Mutating a minibinder against a pyridoxamine 5'-phosphate oxidase N-terminal domain-containing protein

Target sequence: MSIADERYVRLTTRTADGRPKHVPVWITAVGRDQVGFTTGSDSWKVRRIRRNPQVRIQASDTGGTIVNGSTPRTGTARLGDADELAAVRTAIRRKYGFGVVVVWFMGAIGRLAGRGAAADCALVITLD

Starting minibinder, 64 residues: DEEEESEEGEFYEKFEDAYRNYGPFLGVSYERARRVLRDFLREHGDFDPDDPEEIFFLLLALLA

Computed backbone of the complex, before any changes:
């Protein structure tokens, strides 16, 4: 079972002084040994990845609690280009179905009301 | 440290954005949601959600 088939993963990035920071994210395959998800370009995880691209992902529940017996995967993250962002959005929609449509629709409403950052970039992780 | 010690104002901005976008689907008051998330993050300093959907997912787990 590829980690790209998991419903949620805990992403771990590191601070400048090396401390781990966790966040649960959706995940999808974007290529052989490559996975991705969308995020805000002004998010702390993106700032950390620009400084230190080494990341870890591991299967989790929606709140980021690690699935017992799961195996962590390490990899190198980078920001994707516009084509990669479009591909990741399409793959996420296909993988998660109606639920992601609802979440993205609510985010679009928030943007129309002049609030909330959109997920405007893709992070692509090449797995070790 | 400075990136993980975001000022109180940054937490409120991120929470405000998440609650504005997703609060109607949570079924709880603004104050309850804010308190639950704040308490969790104070106890779990190694968690750092910052996108509105990440905050929403965490709140769903905590309020379940």
């Amino acid at each position: 079972m590829s980690i790209a088939d998991e419903r949620y993963v805990r992403l771990t990035t590191r601070t400048a002084d090396g401390r781990p920071k966790h966040v649960p994210v959706w995940i999808t395959a974007v290529g052989r040994d490559q996975v991705g998800f969308t995020t805000g370009s002004d998010s702390w995880k993106v700032r950390r990845i620009r400084r230190n691209p080494q990341v870890r992902i591991q299967a989790s529940d929606t709140g980021g609690t690690i699935v017992n017996g799961s195996t962590p995967r390490t990899g190198t993250a980078r920001l994707g280009d516009a084509d990669e962002l479009a591909a990741v959005r399409t793959a996420i929609r296909r993988k998660y179905g109606f639920g992601v449509v609802v979440v993205w629709f609510m985010g679009a409403i928030g943007r129309l009301a002049g609030r909330g950052a959109a997920a405007d970039c893709a992070l692509v992780i090449t797995l070790d | 440290d400075e990136e993980e010690e975001s000022e109180e104002g940054e937490f409120y901005e991120k929470f405000e954005d998440a609650y504005r976008n997703y609060g109607p689907f949570l079924g709880v008051s603004y104050e309850r949601a804010r308190r639950v998330l704040r308490d969790f993050l104070r106890e779990h300093g190694d968690f750092d959600p910052d996108d509105p959907e990440e905050i929403f997912f965490l709140l769903l787990a905590l309020l379940a």

The target is a pyridoxamine 5'-phosphate oxidase N-terminal domain-containing protein. Its site includes a strand running through Arg19, Lys21 and His22, a helix bearing Trp44 among basic residues, loops around Gly40 and Gly63, and a helix containing Val103. Nothing here has been tested at the bench; structures and effects on binding are all computed.

Each variant is made from the best design so far, the incumbent, and compared with it. The first incumbent is the starting design, which cannot be placed reliably on the target.

Does E54S/F57W, in the binder's third helix, improve predicted affinity? No, affinity comes out poorer. The variant removes a negative charge and enlarges an aromatic ring, but neither design has a dependable pose, so contacts cannot explain the result.

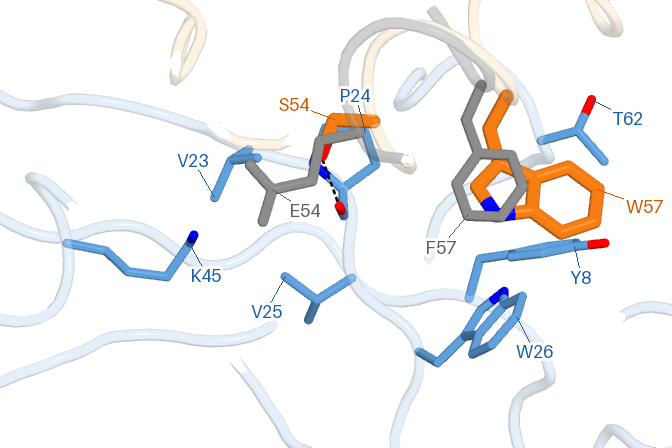
E54S/F57W, with old side chains gray, new ones orange and target residues blue, including Trp26, Lys45 and Thr62. Dashes in these pictures mark polar contacts in a single prediction; the text goes by what most predictions agree on, which may be fewer bonds.

True or false: N21R/E54D is predicted to outperform the incumbent in binding. False, it would underperform. The first helix gains a positive charge and an acid in the third shortens. The binding mode remains uncertain, leaving no structural explanation.

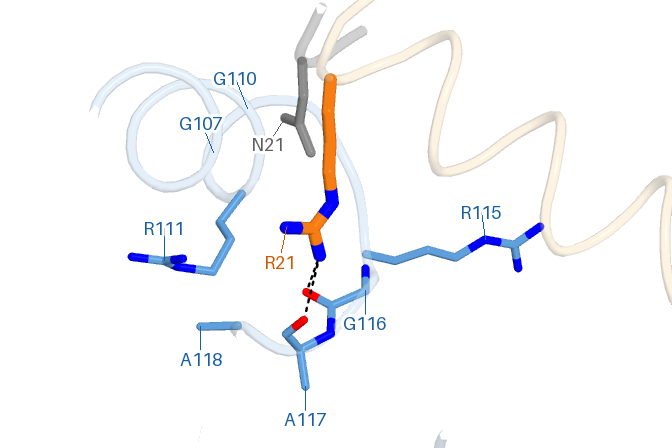
N21R, shown with target Gly107, Arg111 and Arg115.

Is any binding penalty expected from D48Y/D51E? None; it is a bonus, and the variant becomes the incumbent. Both mutations lie in the loop before the third helix, and a credible pose now emerges. Binder Tyr48 makes a backbone-to-backbone hydrogen bond with target His22, while binder Glu51 hydrogen-bonds to target Thr39 and the Gly40 backbone. Glutamate's extra reach may help, though neither mutation can be credited alone.

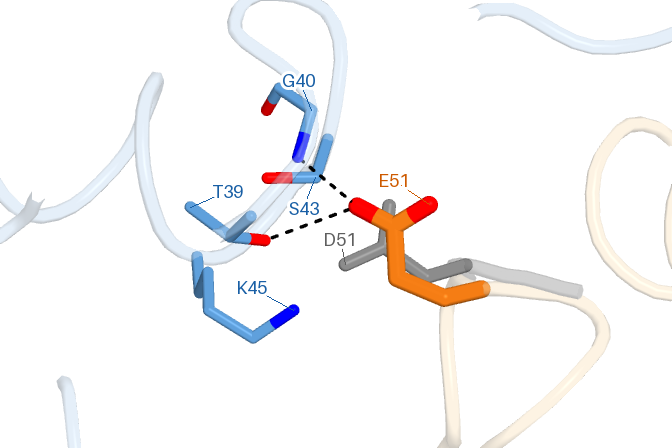
D51E, shown with target Thr39, Gly40, Ser43 and Lys45.

Would D1N/Y22S tighten or loosen the modelled grip? Loosen it. At the binder's N-terminus, Asn1 replaces a repulsion from target Asp17 with a hydrogen bond, but forfeits the salt bridge to Arg19. In the first helix, Tyr22 lies against target Val103 and Met106 and bonds to the Val103 backbone, whereas serine only grazes Gly107. Losing the ring plausibly outweighs any relief at the terminus.

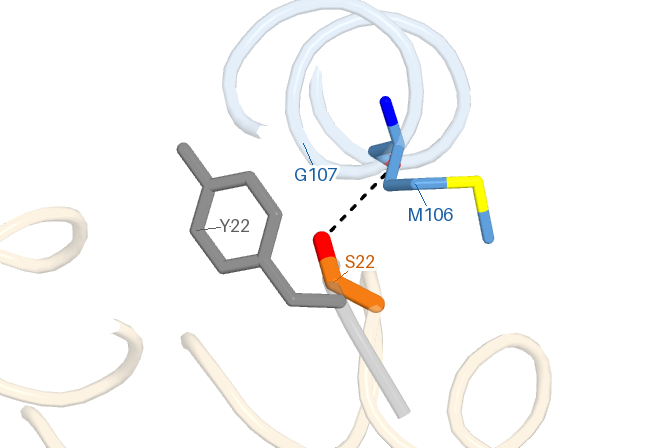
Y22S near target Met106 and Gly107, with the old binder superimposed on the new pose.

Does E7Q/E10D give better computed affinity than the incumbent has? No, poorer. In the binder's first helix, Glu7 pairs with target Lys21 and Arg48, Glu10 pairs with target Arg47, and both rest on target Trp44. With one acid neutralized and the other shortened, the pose becomes unreliable, suggesting that these charges help position the helix.

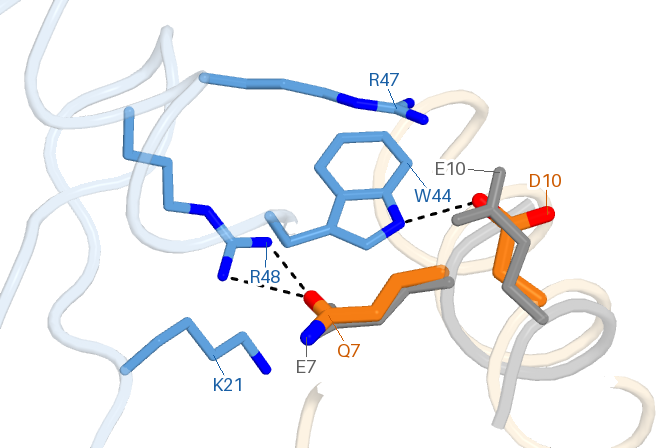
E7Q/E10D, shown with target Lys21, Trp44, Arg47 and Arg48.

True or false: E3L/Y22H would beat the incumbent in predicted binding. False, it would fall far short. In the first helix, leucine cannot reproduce Glu3's salt bridges to target Arg48 and Arg51, and histidine lacks Tyr22's reach toward the target's Val103 backbone. No trustworthy pose remains, and either loss could be responsible.

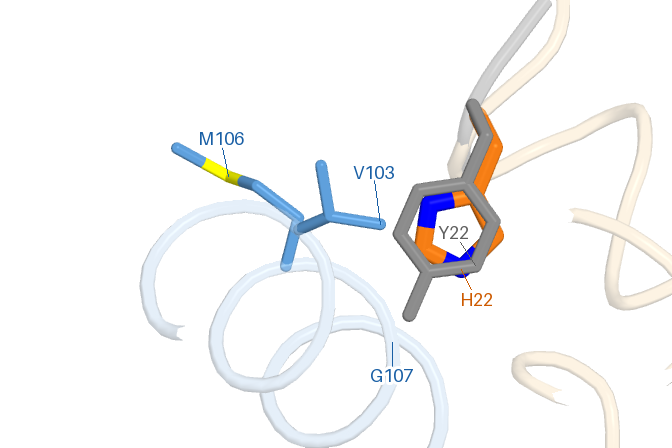
Y22H, shown with target Val103, Met106 and Gly107.

Does S6E/A61Y carry a predicted binding penalty? No, it brings a gain, and both mutations are kept. Position 6, in the first helix, touches target Trp44 either way. In the third helix, Ala61 hardly reaches target Thr62 and Gly63, while tyrosine lies against Asp61 and Gly63 and hydrogen-bonds to Asp61. Filling that space is a plausible benefit, though it is not tested separately.

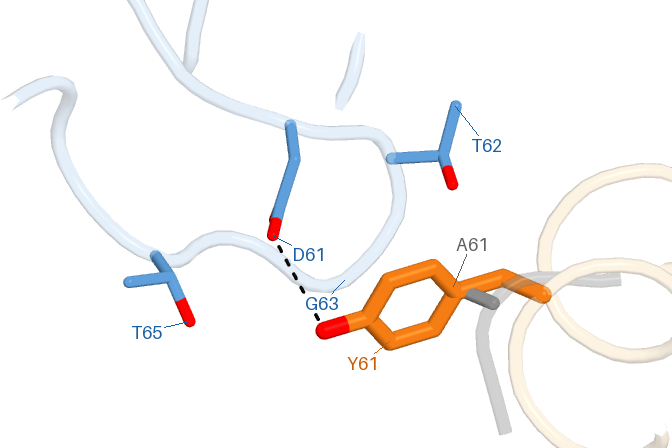
A61Y, shown with target Asp61, Thr62, Gly63 and Thr65.

Would D17E/F47V strengthen or weaken the computed hold? Strengthen it, so this variant takes over. Glu17, in the first helix, brushes target Arg111 and Arg115, where aspartate has no lasting contact. In the binder's loop, Val47 retains phenylalanine's packing against target His22 and Pro24 but gives up Val23, Gly63 and Gly64. Binder Glu51 also loses a salt bridge to target Lys45, so the contacts do not readily explain the gain.

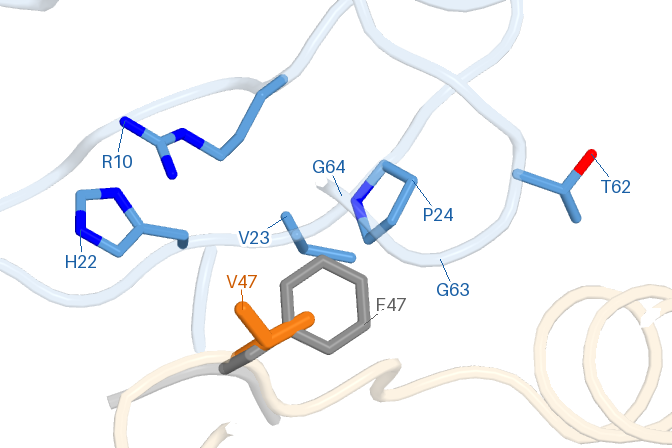
F47V, shown with target His22, Val23, Pro24 and Gly63.

Does E6Y/E53D raise the expected affinity? No, it lowers it. Binder Tyr6 still meets target Trp44, but shortening Glu53 in the third helix exchanges packing on target Val103 for a glancing contact with Trp104. The first helix also loses contacts with target Ala16, Trp44 and Arg47, perhaps because the bulky tyrosine disturbs its neighbours.

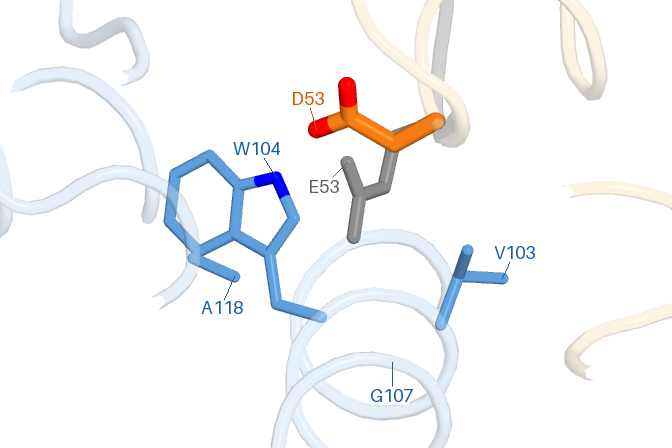
E53D, shown with target Val103, Trp104 and Gly107.

True or false: D50Y is expected to bind better than the incumbent. False, it would bind far worse. Asp50, in the binder's loop, accepts hydrogen bonds from the backbone of target Trp44 and Lys45 and forms a salt bridge with Lys45. A small carboxylate suits such exposed amides at the start of a helix. Tyrosine bonds to target Asp42 and Arg47 instead, apparently a poor substitute.

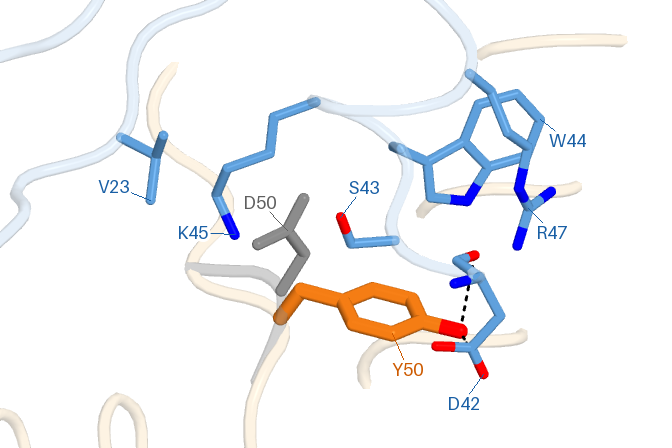
D50Y, shown with target Asp42, Ser43, Trp44, Lys45 and Arg47.

Any computed binding penalty from D1S? None; it is an improvement and is carried forward. The binder's terminal serine gives up the salt bridge to target Arg19 but removes a negative charge beside target Asp17, a relief that may explain the gain. Other contacts shift too: binder Glu51 regains target Lys45, and binder Asp46 replaces Glu7 in pairing with target Lys21 while losing some contact with His22.

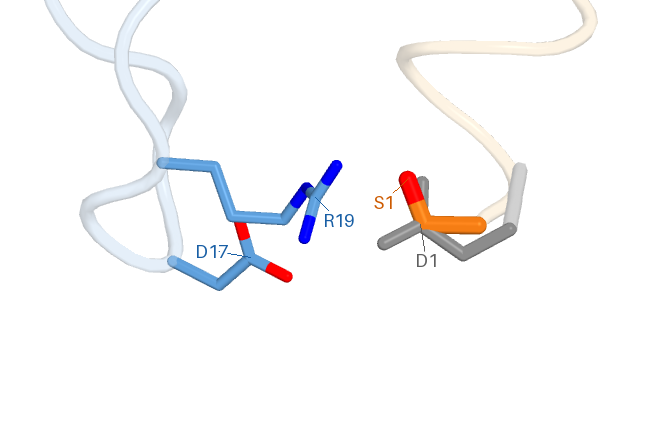
D1S, shown with target Asp17 and Arg19.

Would E4D/E10D tighten or loosen the predicted grip? Neither, likely, and the incumbent stays. Both first-helix acids lose packing, but Asp4 keeps the salt bridges to target Arg19 and Lys21, and Asp10 keeps the bonds to target Trp44 and Arg47. Charge may matter more than length here, although new polar contacts nearby could be compensating.

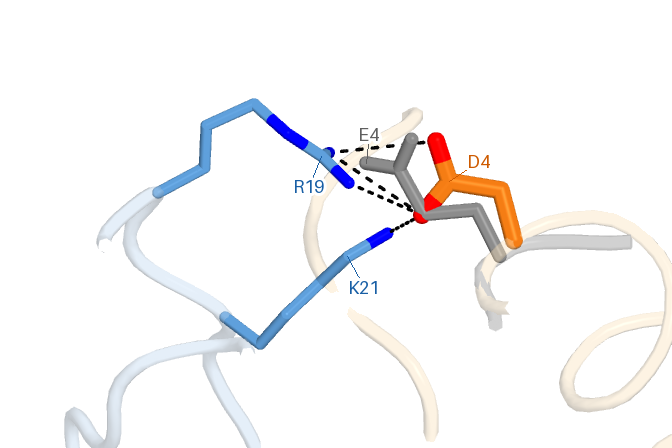
E4D, shown with target Arg19 and Lys21.

Does F40W give better modelled affinity? No, poorer. In the binder's second helix, either ring rests on target Gly63, so the larger one finds no new partner. Meanwhile binder Lys14 loses its salt bridge to target Asp42 and sits near the like-charged Arg47, hinting that the added bulk shifts the fit.

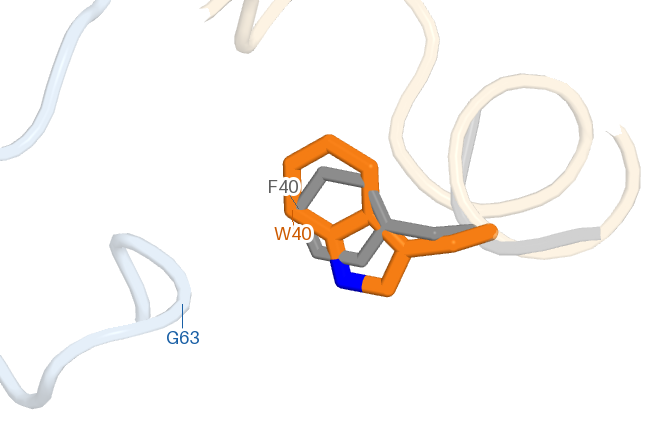
F40W, shown with target Gly63.

True or false: P49Q would surpass the incumbent in computed binding. False, it would trail. This loop position makes only faint contact with the target strand either way. Yet binder Tyr22 loses its hydrogen bonds to the target backbone, and binder Asp46 its salt bridge to target Lys21. Proline's rigidity may therefore support contacts made elsewhere.

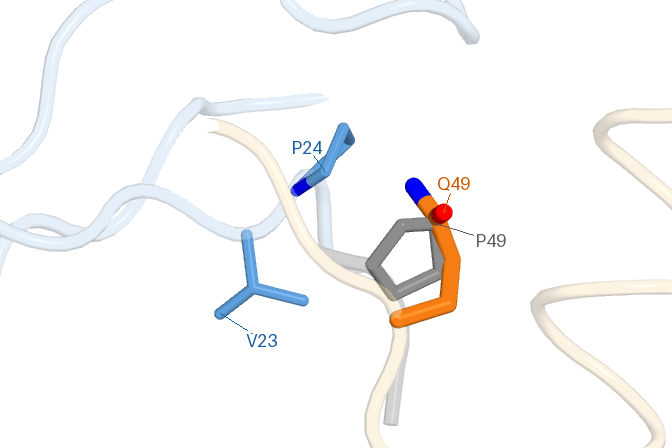
P49Q, shown with target Val23 and Pro24.

Is a binding penalty predicted for D50I? Yes, a large one. Isoleucine's side chain can neither accept hydrogen bonds from the target's Trp44 and Lys45 backbone nor pair with the lysine's charge, and the pose becomes uncertain. Together with D50Y, this points to the loop aspartate as an anchor.

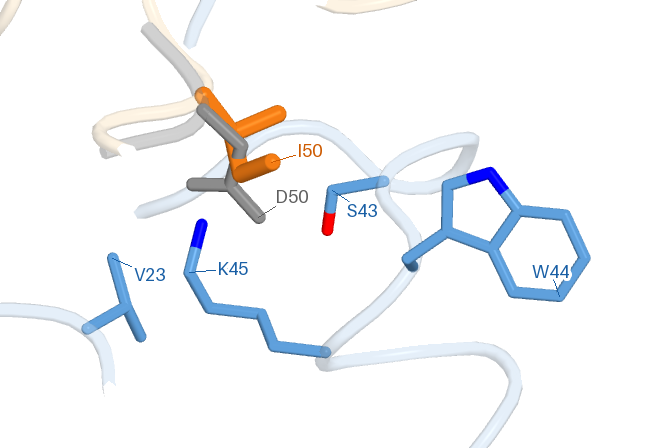
D50I, shown with target Ser43, Trp44 and Lys45.

Would E51W/E53M firm up or slacken the modelled hold? Slacken it greatly. Binder Glu51 bonds to target Thr39, Gly40 and Lys45; tryptophan offers only packing, extending to Ala118 and Ala119. Binder Met53 preserves contact with target Val103, while binder Tyr22 loses its hydrogen bonds. The missing polar interactions are a likely cause, though the mutations are not separated.

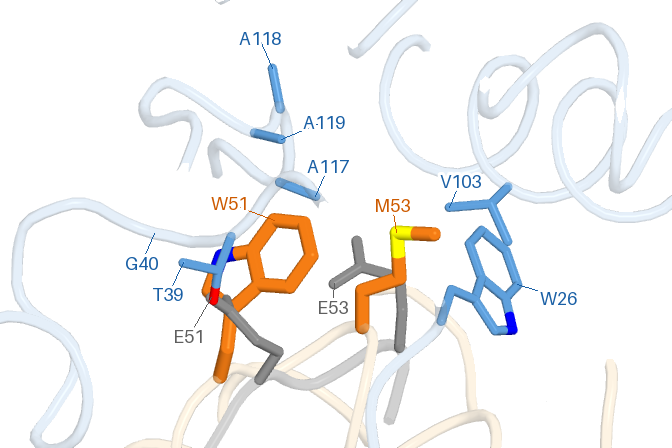
E51W/E53M, shown with target Thr39, Gly40, Val103 and Ala118.

Does E6R/E51Y improve on the incumbent's predicted affinity? No, it is far poorer. Binder Tyr51 bonds to the target backbone from Ala117 to Ala119 but abandons glutamate's bonds to Thr39, Gly40 and Lys45. Binder Arg6 stays on target Trp44 while bringing positive charge close to Arg47. Both changes could hurt.

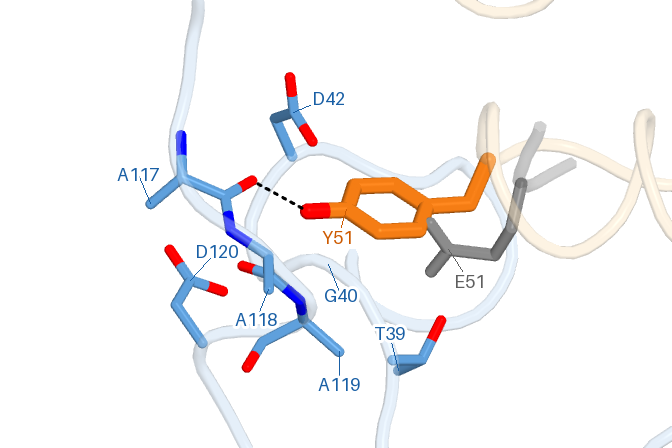
E51Y, shown with target Thr39, Gly40 and Ala117 through Ala119.

True or false: E3Y/E51Q is predicted to bind more strongly than the incumbent. False, much more weakly. Binder Tyr3 still touches target Trp44 but loses the bonds to Ala16, Arg48 and Arg51. Binder Gln51, similar to glutamate in size but neutral, bonds to target Asp42 in place of Thr39, Gly40 and Lys45. Removing two acids from this basic surface probably accounts for the drop.

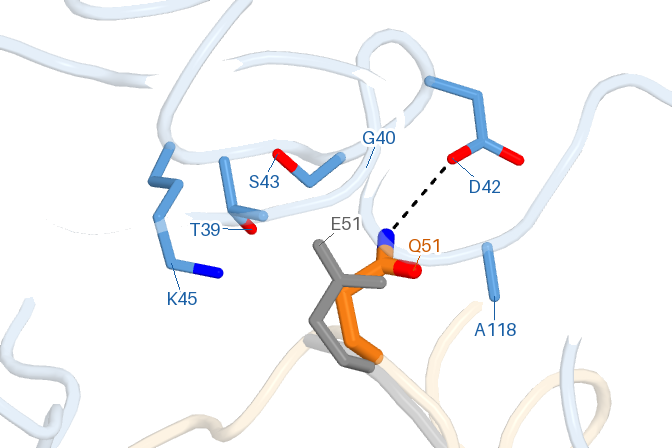
E51Q, shown with target Thr39, Gly40, Asp42 and Lys45.

Any expected cost to binding from F40T/D46Q? Yes, a heavy one. In the second helix, Thr40 no longer reaches target Gly63. In the loop, Gln46 keeps the backbone pairing with target His22 but trades salt bridges to Arg19 and Lys21 for a hydrogen bond to Lys21. Lost packing and lost charge may both contribute.

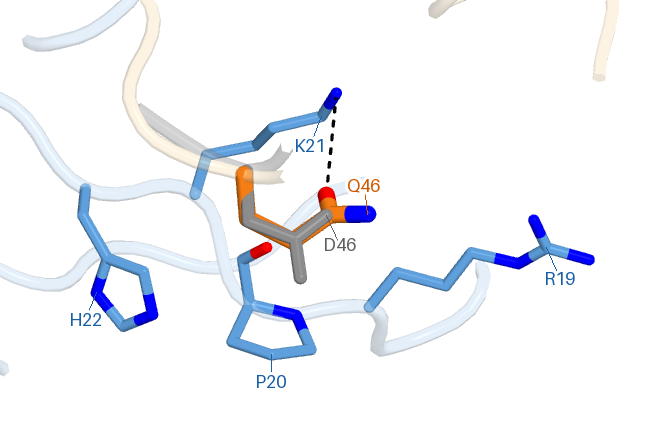
D46Q, shown with target Arg19, Lys21 and His22.

The best design is the incumbent established by D1S, carrying D1S/S6E/D17E/F47V/D48Y/D51E/A61Y. It has a confidently modelled interface and is predicted to bind far better than the start.

Final sequence: SEEEEEEEGEFYEKFEEAYRNYGPFLGVSYERARRVLRDFLREHGDVYPDEPEEIFFLLLYLLA

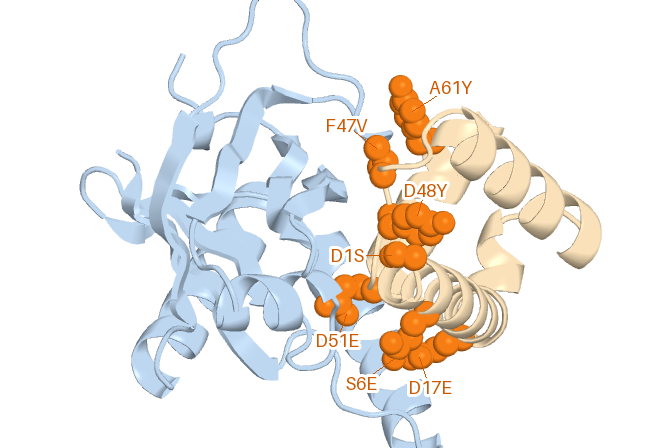
The final complex, with the target pale blue, the binder pale orange and side chains that differ from the start as orange spheres.

The predictions favor an acidic binder loop fitted to the target's backbone and basic side chains: Asp50 at the start of the target's Trp44 helix, Glu51 reaching target Thr39, Gly40 and Lys45, and Asp46 beside target Arg19 and Lys21. Binder residues 46 and 48 pair with target His22 through their backbones, with Val47 packing alongside and Pro49 probably holding the shape. On the binder's first helix, they favor acids at 3, 4, 7 and 10, facing the target's basic residues and Trp44, with aspartate tolerated at 4 and 10 together.

Aromatic side chains are favored at particular spots: binder Tyr22 and Phe57 against target Val103, and binder Phe40 and Tyr61 against the target's Gly63 loop. The predictions argue against replacing the anchoring acids with neutral or bulky residues, shrinking binder Tyr22, enlarging binder Phe40, or placing an acid at position 1 beside target Asp17, though several of these preferences rest on paired mutations.